The starting design is a nanobody modelled against a CRM domain-containing protein from Bacilli, which it meets mainly through CDR2 and CDR3.

Target: MNLTGKQKRFLRSKAHHLNPIFQIGKNGLNKEVIVQINEALEKRELIKVGLLQNTDEVAQDVADALEKEIGCNAVQVIGRVIVLFKKSNQEKYQRISTEIPRAK

Starting nanobody: QVQLQESGGGLEQPGGSLRLSCATSGVSVSKLGNGWYRQAPGKQRELVATFQFGGSTEYADFVEGRFTISRDNAKNTVYLQMNGLRPEDTAVYYCHALLLGSDDPDLPFYWGQGTQVTVSS

Predicted complex (target, then binder):
Amino acid sequence: MNLTGKQKRFLRSKAHHLNPIFQIGKNGLNKEVIVQINEALEKRELIKVGLLQNTDEVAQDVADALEKEIGCNAVQVIGRVIVLFKKSNQEKYQRISTEIPRAK
Amino acid sequence: QVQLQESGGGLEQPGGSLRLSCATSGVSVSKLGNGWYRQAPGKQRELVATFQFGGSTEYADFVEGRFTISRDNAKNTVYLQMNGLRPEDTAVYYCHALLLGSDDPDLPFYWGQGTQVTVSS
């Protein structure tokens, strides 16, 4: 989904108080973790993922891989924290996506 | 409602072992992301281990292979097996759970009351 700068700023504001729900450590980003992150995005639309100190992963590279593999948006990458957005396919979970400022 | 209750803490010698338990009620542990955190006096609460949704596990660097998180779905309980205990492991250990199916947009976290682990010097 192509997000405007205004839409990204909205999502970052909504994410500010969220806690990370996944931690990426020495096992890195693998197929099982990617599937789990995608399932969490389907229900939450907006989540945080953290990288533990014991990982060699670079946060921007992880964010890029998640965008490619899941089709989500990494709306913020700061330090060892990544904020991800993906519109849910199920209307009952579409809470964040219904609040996003309309593009153009 | 979801409730978490830790047990299994206590006093140990360096090199000893403890097994912490986190009994869960109100939801199946199979629907949770789980973790163990610890807080020593004067320090911030820090992640020890996580049993992520779908069964993968991650550990903080200081664990150094000494601790193992596991889950028994039949007993609705999450465990932390602690081996090779050191005095710096002394802390209150908290069980933590995240319910991914909640409709609450702020993603509810659930915490237990904590169990004290003390390793003598």
């Amino acid at each position: 989904m192509n997000l405007t700068g205004k839409q990204k700023r909205f999502l970052r504001s909504k994410a500010h108080h969220l806690n990370p729900i996944f931690q990426i450590g020495k096992n890195g980003l693998n197929k099982e973790v990617i599937v789990q992150i995608n399932e969490a995005l389907e229900k939450r639309e907006l989540i945080k993922v953290g990288l533990l100190q014991n990982t060699d992963e670079v946060a921007q590279d992880v964010a890029d891989a998640l965008e490619k593999e899941i089709g989500c948006n990494a709306v913020q990458v700061i330090g060892r924290v990544i904020v991800l957005f993906k519109k849910s396919n199920q209307e009952k979970y579409q809470r964040i996506s219904t609040e996003i400022p309309r593009a153009k | 409602q979801v409730q978490l209750q830790e047990s299994g803490g206590g006093l140990e010698q360096p090199g000893g072992s403890l097994r912490l338990s986190c009994a869960t009620s109100g939801v199946s542990v199979s629907k949770l992301g789980n973790g163990w955190y610890r807080q020593a006096p004067g320090k911030q609460r820090e992640l020890v281990a996580t049993f992520q949704f779908g069964g993968s596990t991650e550990y903080a660097d200081f664990v150094e292979g000494r601790f193992t998180i596991s889950r028994d779905n039949a007993k609705n309980t999450v465990y932390l097996q602690m081996n090779g205990l050191r005095p710096e492991d002394t802390a209150v250990y908290y069980c933590h759970a995240l319910l991914l199916g909640s409709d609450d947009p702020d993603l509810p976290f659930y915490w237990g009351q904590g169990t004290q682990v003390t390793v003598s010097s």

Numbering is sequential along each chain, not an antibody scheme, and residues belong to the binder unless marked as the target's. CDR2 lies along target F22 to N27 and reaches target Q36. In CDR3, the backbones of L100, S102 and D104 hydrogen-bond to target R44. All structures and outcomes here come from computation, not experiment. Each mutant is built on the baseline, the best design so far, and its substitutions carry forward only if it becomes the new baseline.

## Mutant 1

Problem: L100 and S102 hold target R44 through their backbones. What does L100->G + S102->R do?

Solution: It is predicted to weaken binding greatly, and no reliable pose emerges. Glycine may loosen the loop, or arginine may repel target R44.

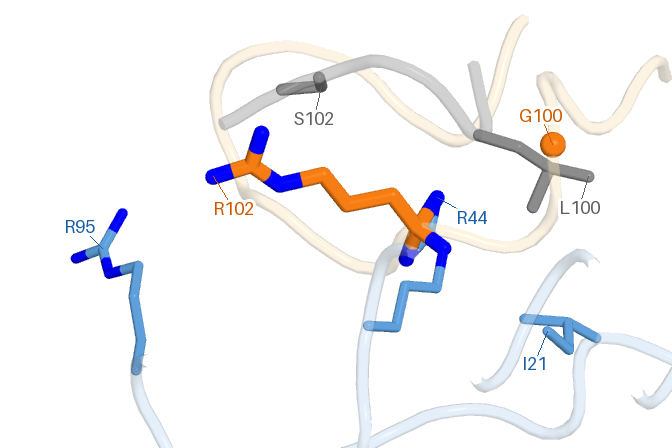
L100->G + S102->R near target I21, R44 and R95, with old side chains gray, new ones orange and target residues blue. These views use one predicted model apiece and draw its polar contacts as dashes; the discussion ignores those that don't recur across predictions.

## Mutant 2

Problem: Q52, Y59 and L100 hydrogen-bond to target Q23, N54 and R44, respectively. How does Q52->L + Y59->Q + L100->D fare?

Solution: Severe destabilization is predicted, with an uncertain pose. One possible cause is that leucine's side chain cannot bond to target Q23.

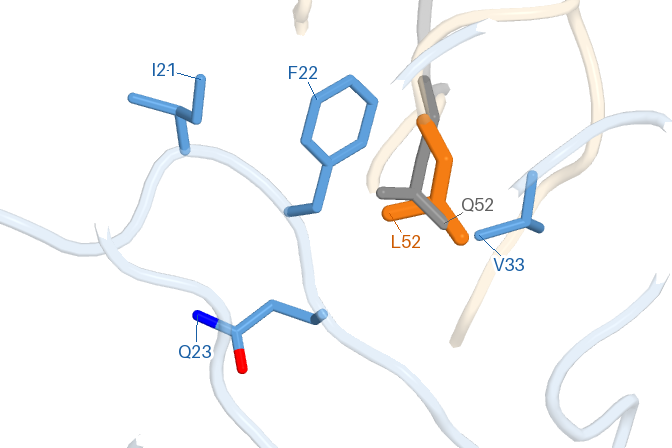
Q52->L, overlaid on the baseline pose, near target F22 and Q23.

## Mutant 3

Problem: L100 bonds to target R44, while D103 grazes target R44 and Y93. What follows from L100->F + D103->V?

Solution: The pair is predicted to be harmful. Without a dependable pose, neither added bulk nor lost charge can be singled out.

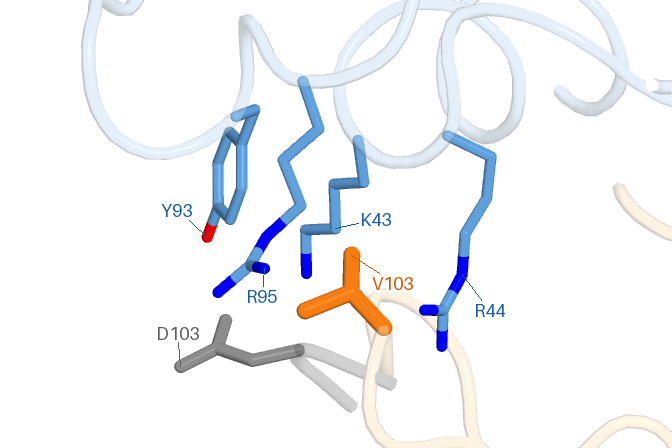
D103->V, overlaid on the baseline pose, near target R44 and Y93.

## Mutant 4

Problem: G54 brushes target Q36, and D103 target R44 and Y93. What about G54->L + D103->V?

Solution: Binding is predicted to weaken, and placement is unclear. Both mutants containing V103 do poorly, which suggests, without proving, that valine suits this basic patch badly.

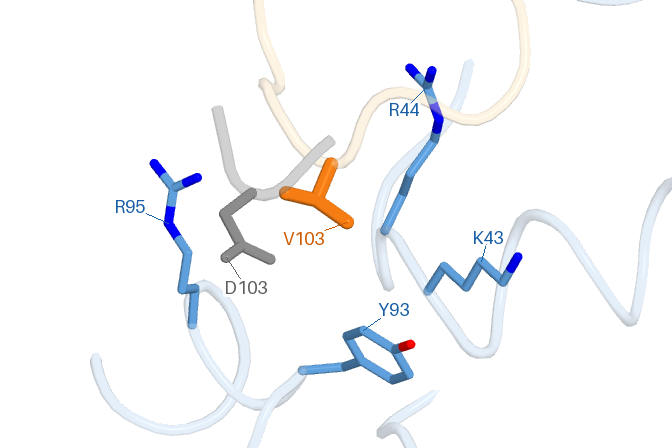
D103->V near target K43, R44, Y93 and R95.

## Mutant 5

Problem: F53 rests against target F22 and Q36, G101 skims target K43, and P105 has no steady partner. What does F53->W + G101->L + P105->T change?

Solution: It is predicted to be harmless, and the baseline stays. W53 keeps the same partners, L101 meets target K43, and T105 bonds to target R44 and R95. Extra contacts need not bring a gain.

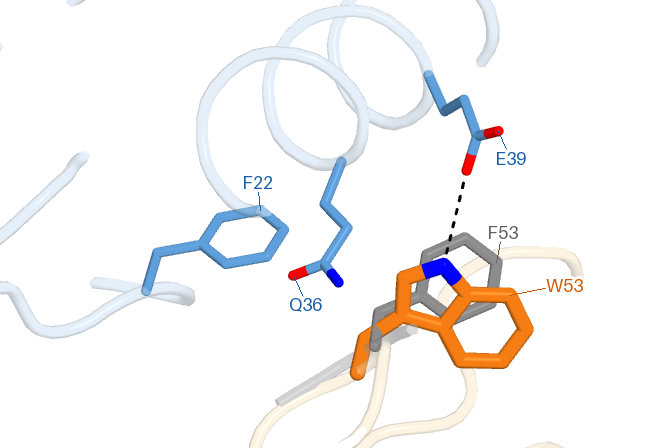
F53->W beside target F22 and Q36.

## Mutant 6

Problem: F53 contacts target F22 and Q36, and E58 bonds to the backbone of target G25 and K26. How does F53->H + E58->T compare?

Solution: It is predicted to destabilize the complex sharply, leaving no trustworthy pose. Threonine may be too short to replace glutamate's bonds, though histidine could also contribute.

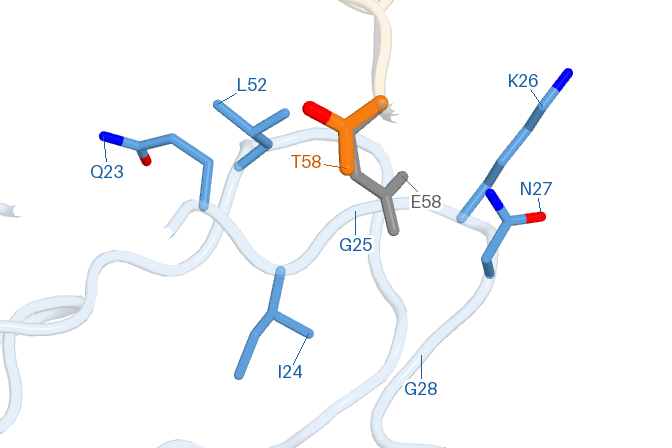
E58->T, overlaid on the baseline pose, near target G25, K26 and N27.

## Mutant 7

Problem: F53 leans on target F22 and Q36. What does F53->S do alone?

Solution: Weaker binding is predicted. The pose is unresolved, but small, polar serine probably gives up nonpolar contact with target F22.

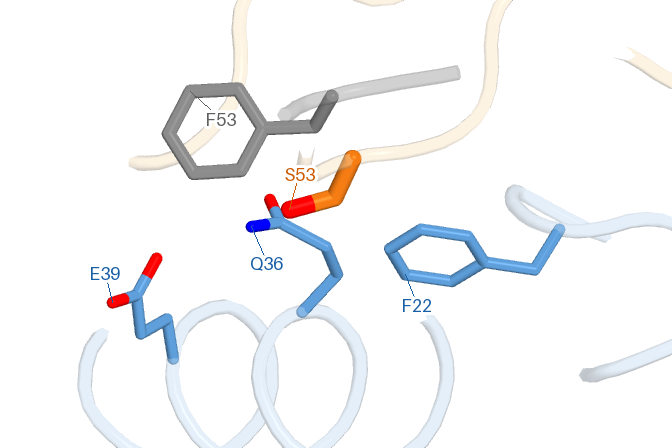
F53->S, overlaid on the baseline pose, near target F22 and Q36.

## Mutant 8

Problem: Q52 bonds to the backbone of target Q23, and F53 touches target F22 and Q36. What comes of Q52->N + F53->P?

Solution: The pair is predicted to strengthen binding and becomes the baseline. N52 keeps the bond, both new residues contact target F22, and E58 gains contact with target L52. A shorter amide beside a rigid ring may fit this strand more closely.

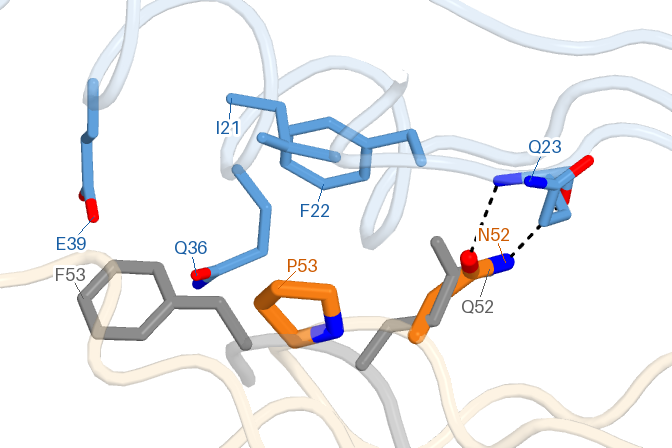
Q52->N + F53->P beside target F22, Q23 and Q36.

## Mutant 9

Problem: E58 bonds to the backbone of target G25, and S102 to target R44. How does E58->Q + S102->Q fare?

Solution: It is predicted to be very harmful, with no settled pose. Glutamine is close to glutamate in size, so the charge at 58 may matter, although S102 changes too.

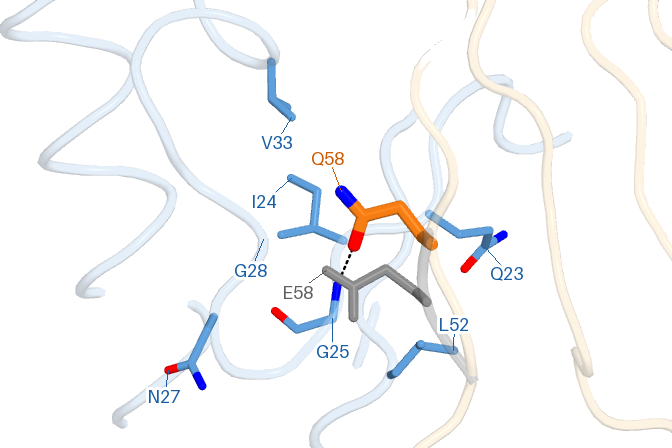
E58->Q near target G25, N27 and L52.

## Mutant 10

Problem: In this baseline, the G101 backbone bonds to target K43. What does G101->D do?

Solution: It is predicted to stabilize the complex and joins the baseline. D101 only grazes target K43, and E58 leaves target L52, so the contacts do not explain the gain. Attraction to the lysine's positive charge is plausible.

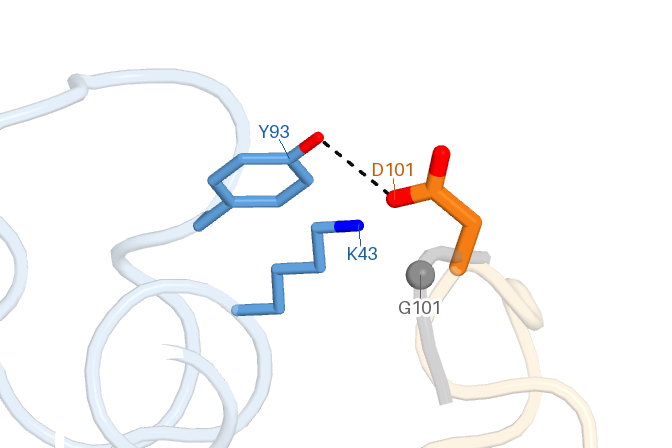
G101->D near target K43 and Y93, with the old binder overlaid on the new pose.

## Mutant 11

Problem: S56 brushes target V33, while L100 sits against target A40 and bonds to target R44. What about S56->T + L100->G?

Solution: Binding is predicted to weaken greatly. T56 only skims target E32 and V33, G100 only skims target K43 and R44, and P105 loses a backbone bond to target R44. As in mutant 1, removing leucine may unseat CDR3.

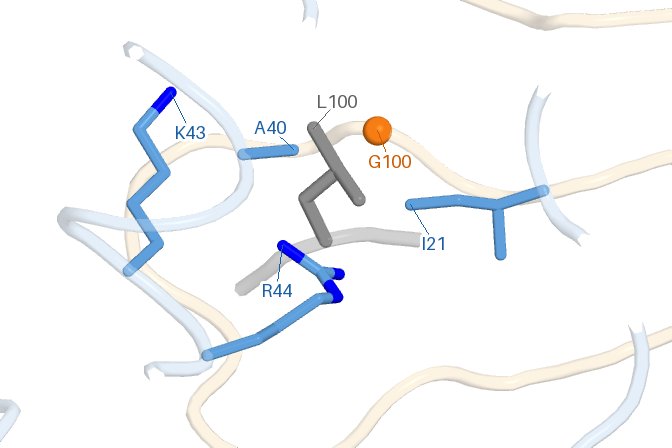
L100->G near target A40, K43 and R44.

## Mutant 12

Problem: E58 bonds to target G25 and K26, and D104 to target R44. What follows from E58->M + D104->N?

Solution: The complex is predicted to be strongly destabilized, and its arrangement is uncertain. Two negative charges disappear, and methionine presumably cannot replace glutamate's hydrogen bonds.

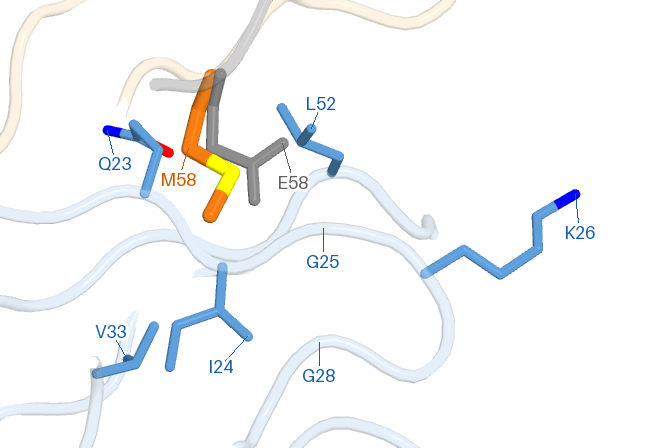
E58->M near target I24, G25 and K26.

## Mutant 13

Problem: S56 lightly touches target V33, and L99 has no steady partner. How does S56->T + L99->D compare?

Solution: It is predicted to be helpful, giving a new baseline. T56 nestles against target E32 and V33 and bonds to target Q36, although P105 loses its bond to target R44. Threonine's methyl and hydroxyl seem suited to this helix, but D99, also without a partner, could help indirectly.

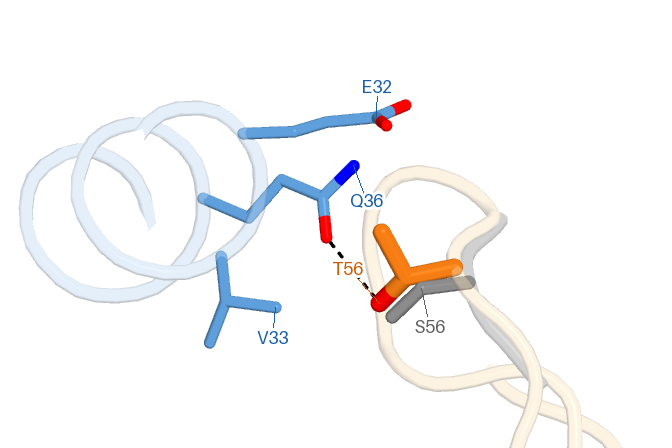
S56->T beside target E32, V33 and Q36.

## Mutant 14

Problem: The T57 and D104 backbones bond to target N27 and R44, respectively, and P105 grazes target L18, R44 and R95. What does T57->N + D104->L + P105->M do?

Solution: Much weaker binding is predicted. Both bonds survive, and CDR3 gains contacts, including M105 with target R44 and R95. However, G54 and T56 lose their bonds to target Q36, which may outweigh those gains.

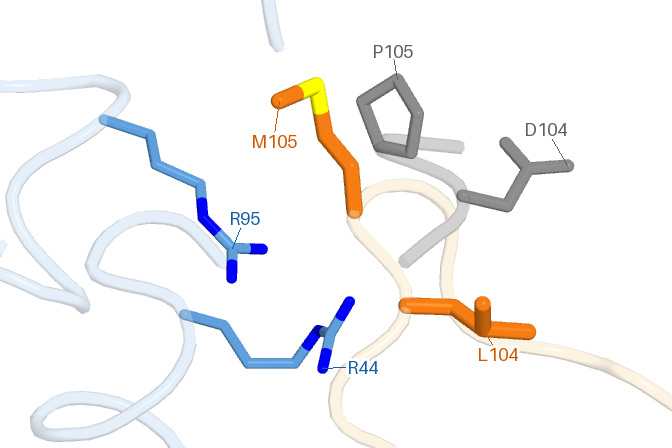
D104->L + P105->M near target R44 and R95.

## Mutant 15

Problem: T56 engages target E32, V33 and Q36, while G55 brushes target Q36 and D106 target L18. How does G55->N + T56->K + D106->I fare?

Solution: It is predicted to be highly harmful, and no convincing pose remains. Lysine may be too long for threonine's place, though the substitutions cannot be separated.

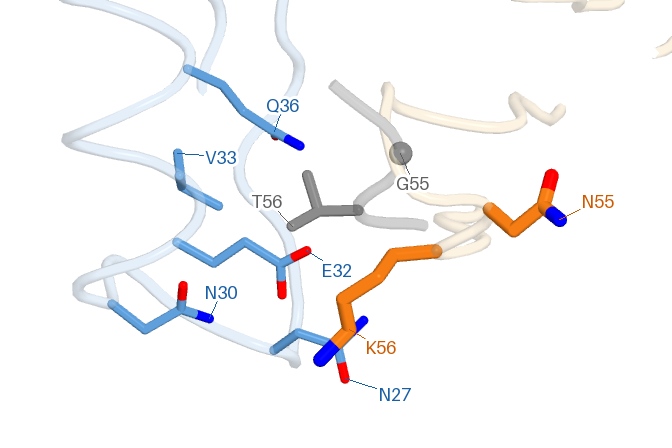
G55->N + T56->K near target E32, V33 and Q36.

## Mutant 16

Problem: The T57 and D103 backbones bond to target N27 and R95, respectively, and L98 contacts target I21. What comes of T57->I + L98->V + D103->P?

Solution: The trio is predicted to strengthen binding and becomes the baseline. I57 keeps its bond, while V98 and P103 merely graze the old partners. The contacts offer no explanation; proline might stiffen CDR3 in a useful shape.

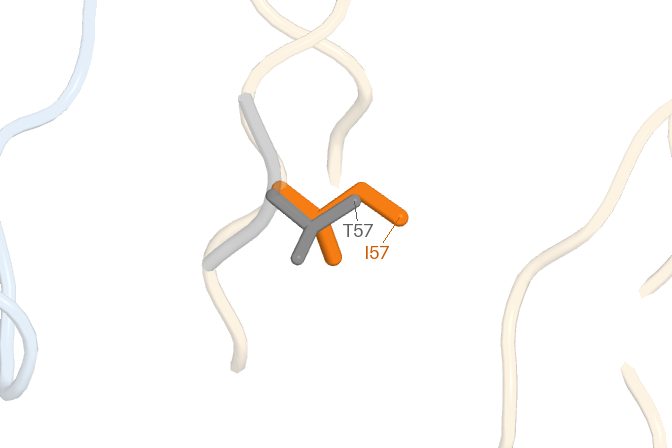
T57->I, with no target residue close enough to draw.

## Mutant 17

Problem: P53 rests on target F22, D101 now forms a salt bridge with target K43, and P103 skims target R95. What about P53->F + D101->Y + P103->D?

Solution: Major destabilization is predicted. F53 contacts target I21 and F22, D103 stays peripheral, and Y101 touches target K43 without a salt bridge. That loss, along with reduced packing by T56 and E58, may be responsible.

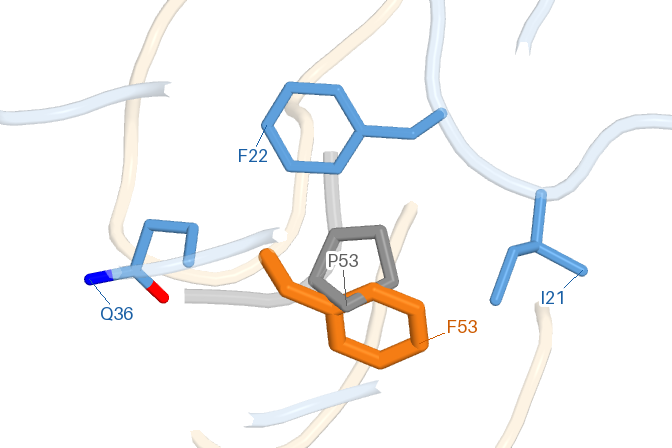
P53->F beside target I21, F22 and Q36.

## Mutant 18

Problem: L107 lies against target I21 and R44, and F109 against target N19. What does L107->Y + F109->Y change?

Solution: The pair is predicted to be harmless, leaving the baseline in place. Y107 loses steady contact, while Y109 adds a bond to the backbone of target N19 and reaches target I21. These and neighboring shifts may cancel out.

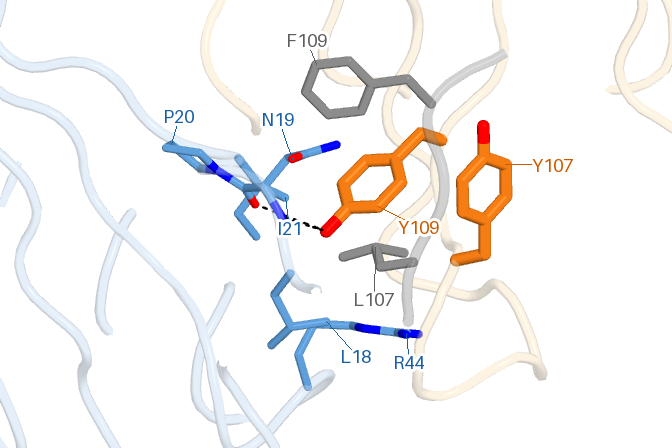
L107->Y + F109->Y near target N19, I21 and R44.

## Mutant 19

Problem: P53 contacts target F22, and D106 brushes target H17 and L18. How does P53->S + D106->Q compare?

Solution: It is predicted to weaken binding substantially. S53 hardly reaches target F22, Q106 has no steady partner, and T56 leaves target V33. As in mutant 7, serine probably covers target F22 too poorly.

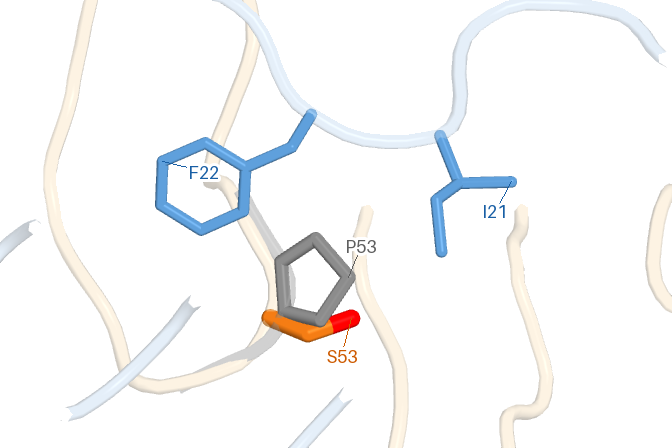
P53->S near target I21 and F22.

## The resulting design

Mutant 16 is the best overall and is predicted to bind far more strongly than the start. It carries Q52->N + F53->P + S56->T + T57->I + L98->V + L99->D + G101->D + D103->P.

Final nanobody: QVQLQESGGGLEQPGGSLRLSCATSGVSVSKLGNGWYRQAPGKQRELVATFNPGGTIEYADFVEGRFTISRDNAKNTVYLQMNGLRPEDTAVYYCHAVDLDSPDPDLPFYWGQGTQVTVSS

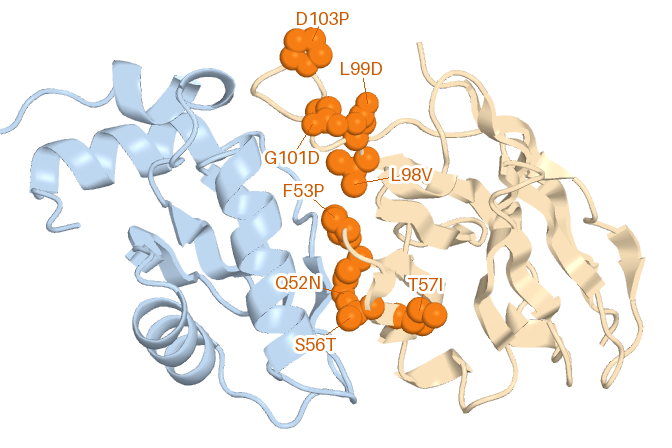
The final complex, with the target pale blue, the binder pale orange and the substituted side chains as orange spheres.

## What this target wants

In CDR2, the predictions favor an amide at 52 to bond with the backbone of target Q23, and a nonpolar ring at 53 against target F22, with N52 and P53 the best pairing tried. They also favor threonine at 56, beside target V33 and Q36, and glutamate at 58, facing the backbone of target G25 and K26.

In CDR3, they favor leucine at 100, aspartate at 101 near target K43, and a loop that presents the backbones of 100, 102 and 104 to target R44. Tyrosines at 107 and 109 are tolerated together.

The predictions argue against serine at 53 and against replacing E58 or L100, although those two are only ever changed alongside other positions. Extra CDR3 contacts also appear to be a poor trade for the CDR2 hydrogen bonds to target Q36.